# Tuning an antibody Fv against an IraD/Gp25-like protein

The target is an IraD/Gp25-like domain-containing protein from Enterocloster, and the sequence used here may be only one domain of it.

Target sequence: MDGQDYVLTIKGSPHAEKIRRSLTTLFDTRESSQPGDRDFGLSWQCLDEPPEVAESMMAMEIIRKVERYEPEAEVEDITYEYTDGKMVPHILITGKEGQNE

The binder is an antibody Fv with a heavy chain (HC) and a light chain (LC).

Starting design: VH: EVQLQESGPSLVKPSQTLSLTCSVTGDSITSRSWSWIRKFPGNKLEYMGYIHQSGGTSYHPSLKSRISITRDTSKNQYYLQLNSVTTEDTATYYCARSNFDYWGQGTSVTVSS VL: DIVLTQSPATLSVTPGDSVSLSCRASQSVEIVIHWYQQKSHESPRLLIKYGKLKASGIPSRFSGSGSGTDFTLSINSVETEDFGMYFCQQSTEFPLTFGGGTKLEIK

The predicted pose of the binder on its target:
């Protein structure tokens, strides 16, 4: 039951498939699991905190990692769904080129 | 559409227990955490605490000895109880979803003799 | 507890003016500042989350910036419906805390 750790929606980019592949790798990778870049991936440490703090820590991590590892994308929104006691972020991503209008 | 609505008494005497209800529609109270916040005269907002979707609670340290947040999942409602109130508990009380994207309309509570 | 100090306490402007509201934290909250609008006789309305992300349905004239301890809510070309109270709030640590508010009023 690990197939829904997050929901990723990408809009407003002609490079959506590239961005999706890049962000899927980023979000599916556990932080410190990449020998060449220990910061790559998500730590998921926020799951040990009270709910409101946990949501803030997860959002902060997602925003920072997208900014660092996918410069063609920007986080537009993060909302949360709780399924079977599991916090599932819904991450809305925009492509920077497609959002200048 | 998620909607929250507070209900309860508008006047409570000192030393009594303030009891408020939040009725939620458009979302299940077991799918989220739900909070109580109050606004004092003079526009000071205070976060009071929450109930987690699992049923666990956490409270502001200054209120921990006299606050209780509970729920009834069959009614899709959650509740605030604040014991031993004083005039300093006079405020508008809000219920809100945990990330504060949806708030109730607020209910004004006066603590007076 | 993290103290959030908002300034100015009151800001008097004419519709069409552009304004900035300040929120300063007593310790770093990184980017985790949320902004709310509260009009007279209404509940608070979430405007900005995580420093800069607009909440659903919020007009483009609202924007947020800052990180660490200093944060700004900007309103480009204030409209008559924008008058009211504005609060910042942090959620980096429990208990969650709010700023004292800035009242935006018509000059």
């Amino acid at each position: 039951m690990d197939g829904q750790d997050y929901v990723l929606t990408i809009k407003g980019s002609p490079h959506a498939e590239k961005i999706r592949r890049s962000l899927t790798t980023l979000f599916d990778t556990r932080e410190s699991s990449q020998p060449g870049d220990r910061d790559f991936g998500l730590s998921w440490q926020c799951l040990d905190e009270p709910p409101e703090v946990a949501e803030s820590m997860m959002a902060m991590e997602i925003i920072r990692k997208v900014e660092r590892y996918e410069p063609e994308a920007e986080v537009e929104d993060i909302t949360y769904e709780y399924t079977d006691g599991k916090m599932v972020p819904h991450i809305l991503i925009t492509g920077k080129e497609g959002q200048n209008e | 559409e998620v909607q929250l609505q507070e209900s309860g008494p508008s006047l409570v005497k000192p030393s009594q227990t303030l009891s408020l209800t939040c009725s939620v529609t458009g979302d299940s109270i077991t799918s989220r955490s739900w909070s109580w916040i109050r606004k004092f005269p003079g526009n000071k907002l205070e976060y009071m605490g929450y109930i987690h979707q699992s049923g666990g609670t956490s409270y502001h340290p200054s209120l921990k000895s006299r606050i209780s947040i509970t729920r009834d999942t069959s009614k899709n409602q959650y509740y605030l109880q604040l014991n031993s109130v004083t005039t300093e508990d006079t405020a508008t009380y809000y219920c809100a979803r945990s990330n504060f994207d949806y708030w109730g309309q607020g209910t004004s509570v006066t603590v007076s003799s | 507890d993290i103290v959030l100090t908002q300034s100015p306490a009151t800001l008097s402007v004419t519709p069409g003016d552009s304004v900035s509201l300040s929120c300063r934290a007593s310790q770093s909250v990184e980017i985790v500042i949320h902004w709310y609008q509260q009009k007279s006789h209404e509940s608070p309305r979430l405007l900005i989350k995580y420093g800069k992300l607009k909440a659903s349905g919020i007009p483009s004239r609202f924007s947020g910036s800052g990180s660490g301890t200093d944060f700004t809510l900007s309103i480009n070309s204030v409209e008559t419906e924008d008058f009211g109270m504005y609060f910042c709030q942090q959620s980096t640590e429990f208990p969650l805390t709010f700023g004292g508010g800035t009242k935006l009023e018509i000059k």

The site on the target spans a loop at P51 to V53, a helical stretch from E55 to E67, and strand residues from V75 to Y82, with G85 in a loop beyond. Numbering runs sequentially along each chain, and residues without an HC or LC label belong to the target.

All structures here are computer models, so read every effect on binding as a prediction rather than a measurement. Each mutant is built on and compared with the current lead, initially the starting design.

## HC S to V at position 98

Changing S to V at HC position 98, in CDR-H3, is predicted to be harmless. The serine only grazes target E52 and E55, whereas valine rests against P51 and E52. Elsewhere, a salt bridge from LC E30 to R64 and some packing appear, but HC S35 loses its hydrogen bond to E52. The gains and loss may cancel, and the lead is unchanged.

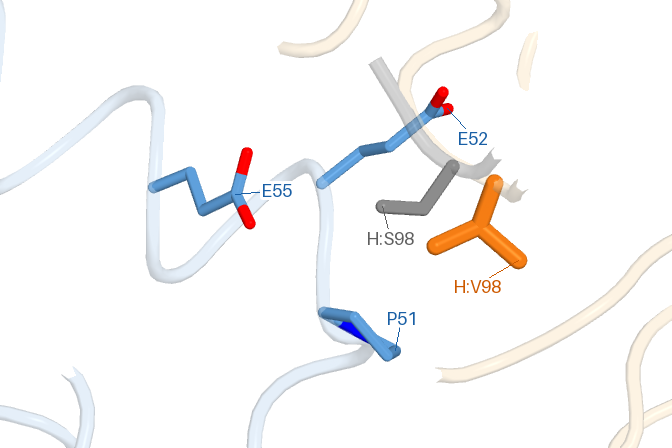
HC S to V at position 98 near target P51, E52 and E55; close-ups show the old side chain in gray, the new one in orange and target residues in blue. In every panel, a dashed line is a polar contact in that particular model; the text follows the consensus of the predictions, so the two can differ.

## LC L to I at position 53

With L to I at LC position 53, in CDR-L2, the mutant ranks about the same. Leucine lies against the hydrophobic I63 and V75, while isoleucine, which branches closer to the backbone, meets D77 instead. The shift brings no evident advantage, so leucine stays.

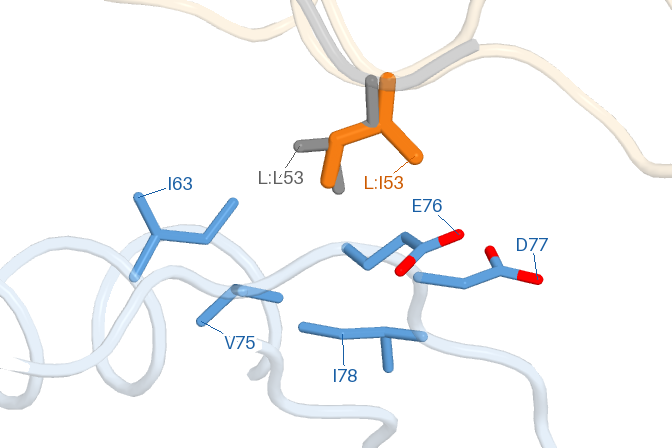
LC L to I at position 53, with target I63, V75, E76, D77 and I78.

## LC S to A at position 91

Mutating S to A at LC position 91, in CDR-L3, leaves the ranking essentially unchanged. Serine hydrogen-bonds to S56 through both its backbone and its side chain, and alanine keeps only the backbone bond. The hydroxyl therefore seems dispensable, though removing it earns nothing and the lead retains it.

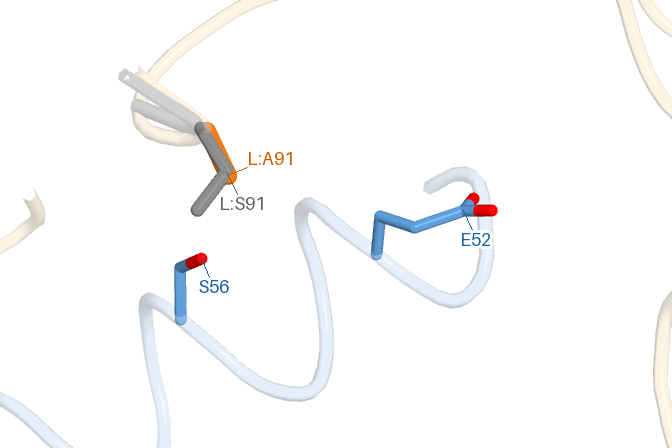
LC S to A at position 91, with target E52 and S56.

## HC S to I at position 31

The mutation of S to I at HC position 31, in CDR-H1, is predicted to be neutral. Both side chains only skim Y82, so the added hydrophobic surface finds little to cover. Nearby, HC Q53 loses contact with Y82, while light-chain packing shows both gains and a loss. The mutation is not kept.

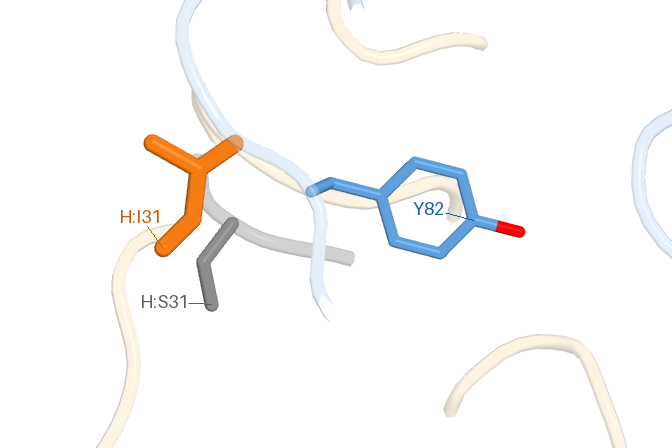
HC S to I at position 31, with target Y82.

## LC S to Y at position 91

Replacing S with Y at LC position 91 ranks worse. Tyrosine keeps the backbone hydrogen bond to S56 and lays its ring against E52 and S56, but loses the side-chain bond. Since alanine gives up that bond without penalty, bulk is the likelier problem. Serine remains.

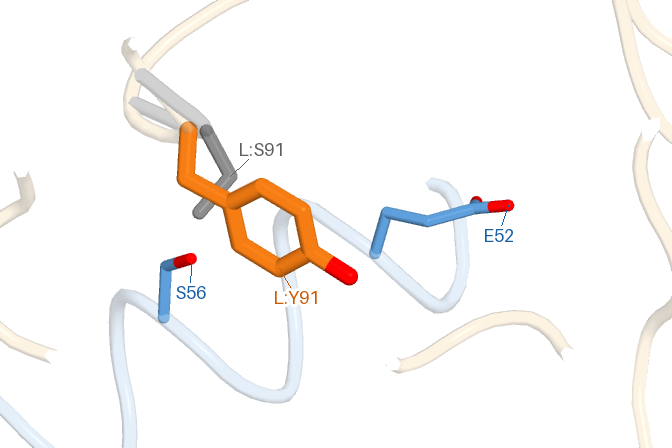
LC S to Y at position 91, with target E52 and S56.

## LC S to N at position 91

S to N at LC position 91 is predicted to be harmful. Asparagine still hydrogen-bonds to S56, but the backbone bond disappears, and LC L53 slips off V75. Even a modest increase in size may disturb the close approach to the helix, so this mutant is dropped.

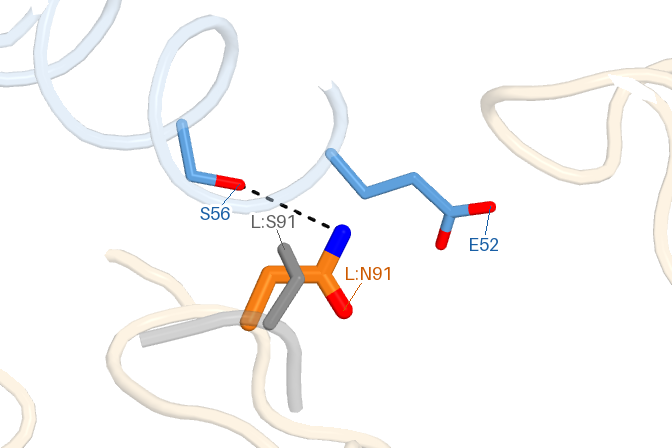
LC S to N at position 91, with target E52 and S56.

## HC S to P at position 98 and LC K to Q at position 49

This mutant combines S to P at HC position 98 with K to Q at LC position 49, and it ranks worse. Proline, like serine, hardly reaches E52 and E55. The framework lysine forms a salt bridge with D77 and a hydrogen bond to the I78 backbone, whereas neutral glutamine holds no stable contact.

LC E30 gains a salt bridge to R64, and HC Y50 loses P50. Losing the lysine is a plausible cause of the decline, but proline could also distort CDR-H3. Neither mutation is kept.

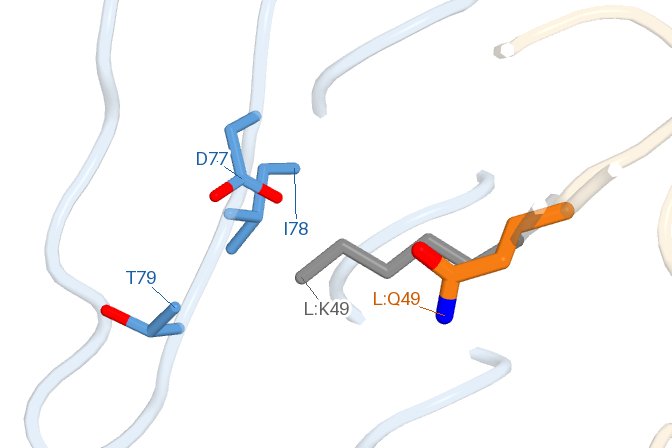
LC K to Q at position 49, with target D77, I78 and T79.

## HC Q to L at position 53

Changing Q to L at HC position 53, in CDR-H2, is predicted to be helpful. Glutamine touches Y82, and leucine covers both Y82 and G85. A nonpolar side chain probably suits an aromatic ring and the exposed backbone of a glycine better than an amide does. LC L53 also picks up contact with D77, and LC S91 with E52. This mutant becomes the current lead.

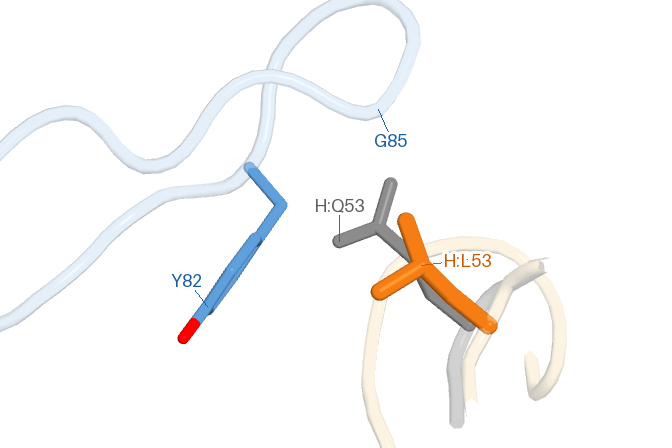
HC Q to L at position 53, with target Y82 and G85.

## LC T to F at position 92

With T to F at LC position 92, in CDR-L3, the ranking holds about level. Threonine only brushes V53, while phenylalanine reaches M60. Aromatic rings generally pair well with methionine, but this contact yields no clear predicted benefit, and the lead stays as it is.

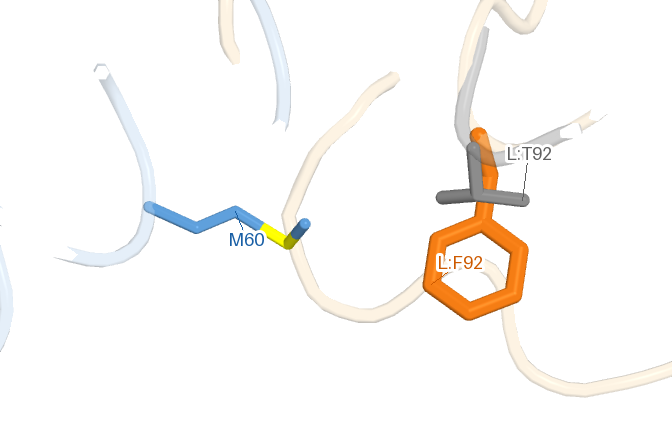
LC T to F at position 92, with target M60.

## HC S to V at position 98, on the HC L53 background

Tested on the current lead, S to V at HC position 98 is again predicted to be harmless. Here the serine touches E52 and hydrogen-bonds to it. Valine substitutes packing against P51 and E52, and HC S35 once more loses its bond to E52. The exchange of polar for nonpolar contact looks even, so serine stays.

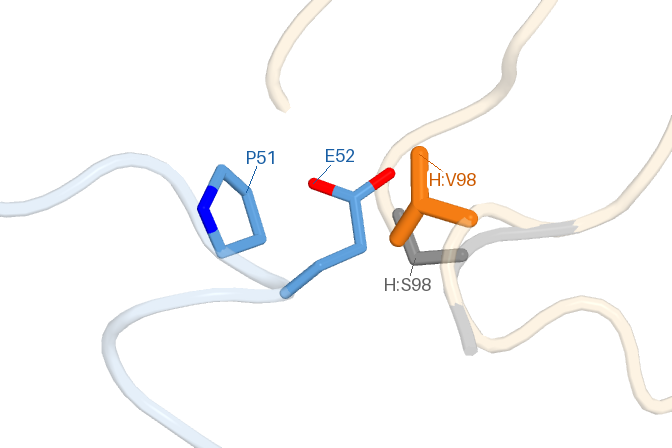
HC S to V at position 98, with target P51 and E52.

## HC L to I at position 53 and LC I to V at position 31

Together, L to I at HC position 53 and I to V at LC position 31 rank worse. HC I53 keeps Y82 but misses G85. In CDR-L1, the shorter valine keeps M60 but no longer reaches I63, and LC S91 also loses its packing against E52. Both mutations shrink a nonpolar contact, so either could be responsible, and both are discarded.

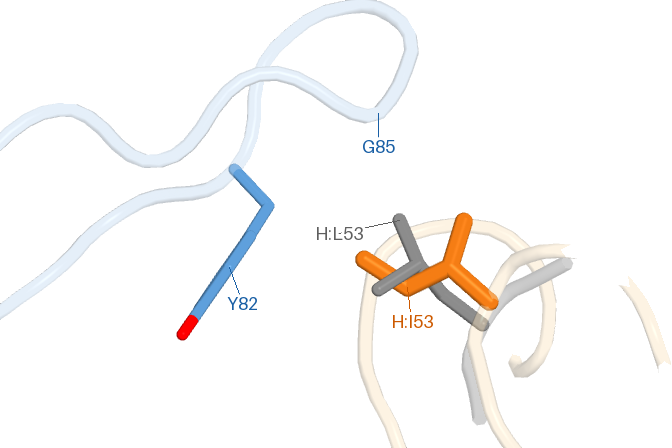
HC L to I at position 53, with target Y82 and G85.

## HC S to N at position 35 and N to R at position 99

Pairing S to N at HC position 35 with N to R at HC position 99 is predicted to be harmful. In CDR-H3, arginine turns marginal contact with E52 and E55 into a salt bridge with E55, a hydrogen bond to the I78 backbone and packing against Y80.

However, HC N35 loses the serine's hydrogen bond to E52. HC R32 also gives up its bond to the Y80 backbone and its contact with Y82, and HC L53 leaves G85. Attractive new contacts can evidently come with losses among their neighbors. The pair is not carried forward.

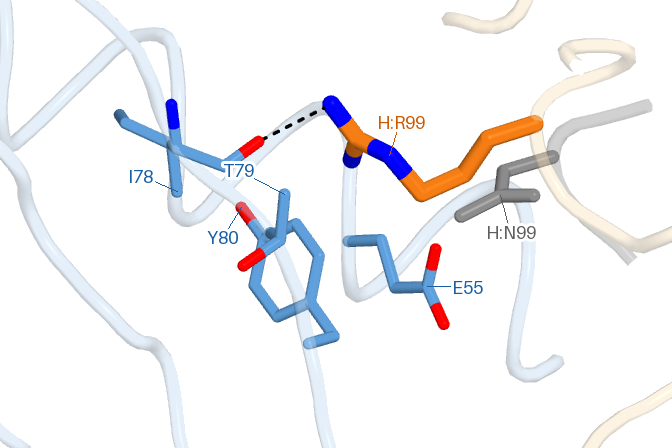
HC N to R at position 99, with target E55, I78, T79 and Y80.

## LC S to K at position 91 and L to W at position 96

The mutant with S to K at LC position 91 and L to W at LC position 96 ranks worse. Lysine retains only the backbone bond to S56 and forms no salt bridge with E52. Tryptophan touches E52, as leucine does.

The heavy chain's contacts rearrange: HC S33 and HC Y50 move from P51 to E52, HC L53 meets P51, and HC S35 loses its bond to E52. Crowding by two larger CDR-L3 residues could explain this, although their effects cannot be separated. The lead is unchanged.

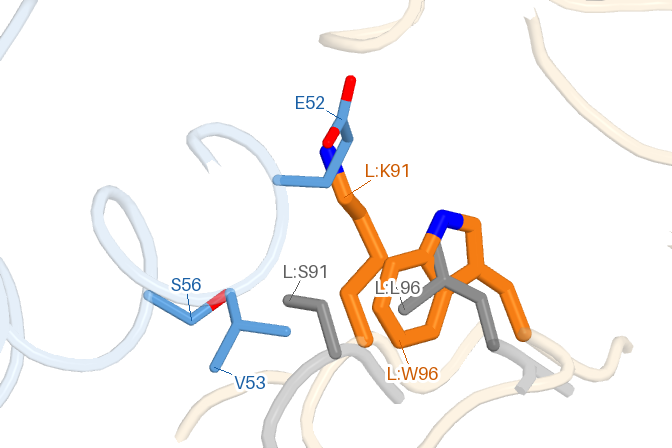
LC S to K at position 91 and L to W at position 96, with target E52, V53 and S56.

## HC R to Y at position 32 and LC Y to F at position 50

Combining R to Y at HC position 32 with Y to F at LC position 50 ranks far worse. The CDR-H1 arginine bonds to the Y80 backbone, forms a salt bridge with E81 and lies against Y82. Tyrosine leaves only a faint contact with Y80.

In CDR-L2, phenylalanine preserves the packing against S56 and A59, while elsewhere LC S91 loses touch with E52. The contacts point toward the missing arginine, but neither mutation is tested alone. Both are dropped.

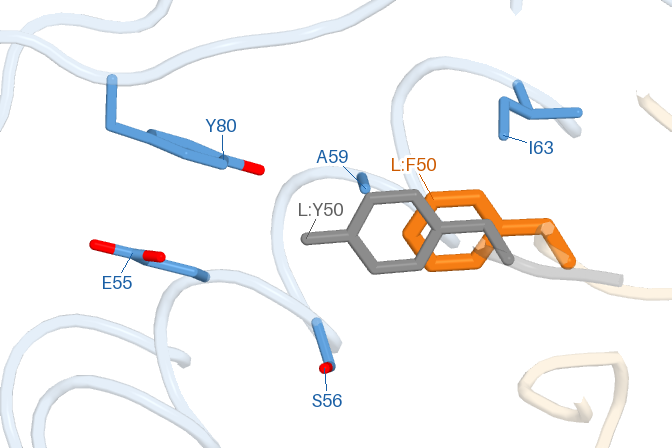
LC Y to F at position 50, with target E55, S56, A59, I63 and Y80.

## LC V to I at position 32 and T to F at position 92

V to I at LC position 32, together with T to F at LC position 92, is predicted to be helpful. The CDR-L1 isoleucine keeps valine's contacts with S56 and M60 and extends to M57. Phenylalanine, replacing a threonine that scarcely meets V53, also settles against M57.

Covering this methionine plausibly accounts for the gain. Since LC F92 alone is neutral on the same lead, the benefit probably comes from LC I32 or from the two cooperating. Both enter the current lead.

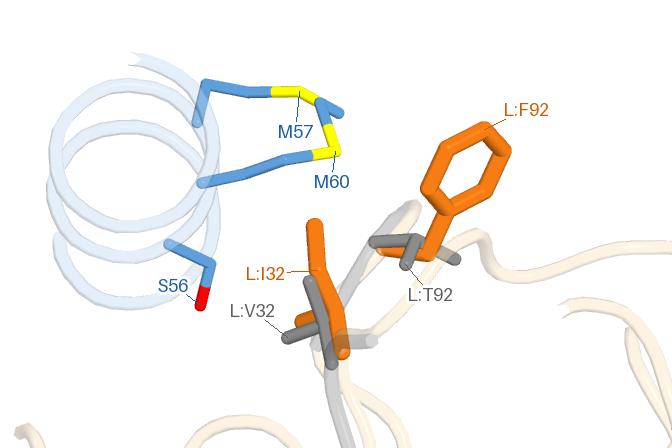
LC V to I at position 32 and T to F at position 92, with target S56, M57 and M60.

## HC F to L at position 100

Mutating F to L at HC position 100, in CDR-H3, makes little difference to the ranking. Phenylalanine touches E52, whereas leucine has no lasting target contact. The framework residue HC Y47 gains a hydrogen bond to E52, which may compensate. The lead keeps phenylalanine.

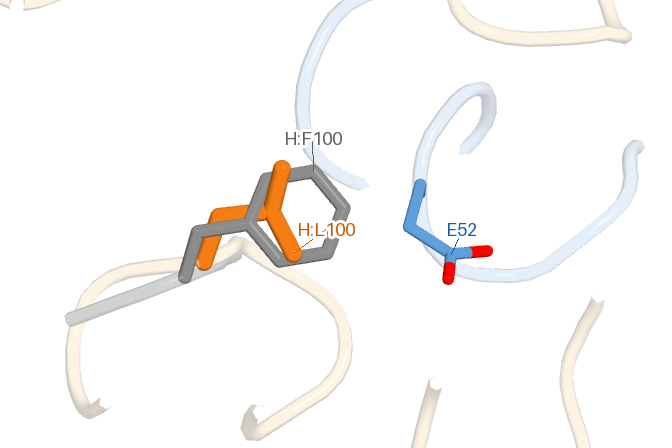
HC F to L at position 100, with target E52.

## HC Y to L at position 50

With Y to L at HC position 50, in CDR-H2, the mutant ranks better. Tyrosine lies against P50 and P51, and leucine against P51 and E52. HC Y47 and HC S58 both gain hydrogen bonds to E52, and HC Y47 packs against it too. The smaller side chain may give the glutamate room to reach these hydroxyls. This mutation is kept.

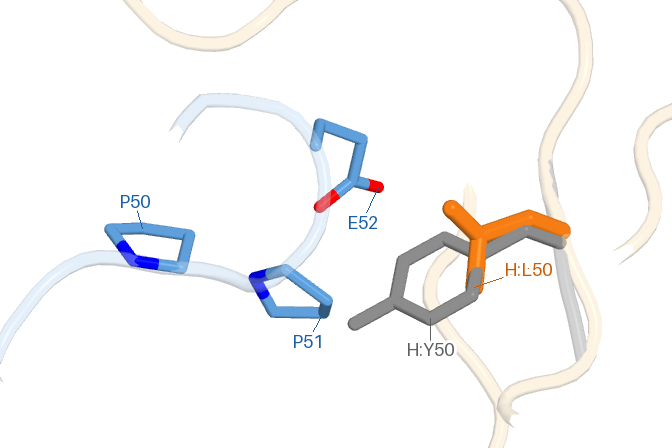
HC Y to L at position 50, with target P50, P51 and E52.

## The resulting design

The best design overall carries Y to L at HC position 50, Q to L at HC position 53, V to I at LC position 32 and T to F at LC position 92. It ranks far better than the starting design, and its interface is predicted with confidence.

Final design: VH: EVQLQESGPSLVKPSQTLSLTCSVTGDSITSRSWSWIRKFPGNKLEYMGLIHLSGGTSYHPSLKSRISITRDTSKNQYYLQLNSVTTEDTATYYCARSNFDYWGQGTSVTVSS VL: DIVLTQSPATLSVTPGDSVSLSCRASQSVEIIIHWYQQKSHESPRLLIKYGKLKASGIPSRFSGSGSGTDFTLSINSVETEDFGMYFCQQSFEFPLTFGGGTKLEIK

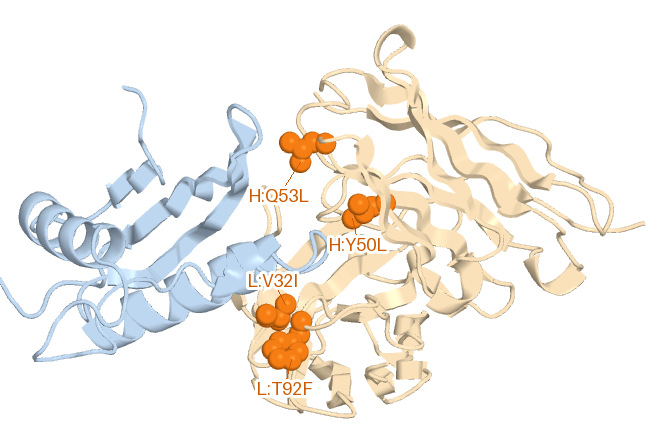
The whole final complex, with the target in pale blue, the binder in pale orange and side chains that differ from the start as orange spheres.

## What this target wants from a binder

Along the helix, the predictions favor nonpolar coverage of M57, M60 and I63, supplied by LC I31, I32 and F92, with LC Y50 and LC L53 alongside. Opposite S56, they favor a small residue at LC position 91: serine or alanine fits, while every larger replacement tried belongs to a mutant that ranks worse.

At the target loop, the models favor leucine at HC position 50 against P51 and E52, with hydroxyls from HC Y47 and HC S58 bonding to the glutamate. Leucine at HC position 53 suits Y82 and G85.

Along the strand, the predictions favor keeping positive side chains that reach both an acid and the backbone: HC R32 for E81 and Y80, and LC K49 for D77 and I78. That evidence comes from double mutants, so it is suggestive. The final model also pairs LC E30 with R64 and LC K52 with E67.

The changes to avoid, by these predictions, are removing the strand-facing charges, trimming the reach of the nonpolar contacts, and adding bulk at LC position 91 beside S56.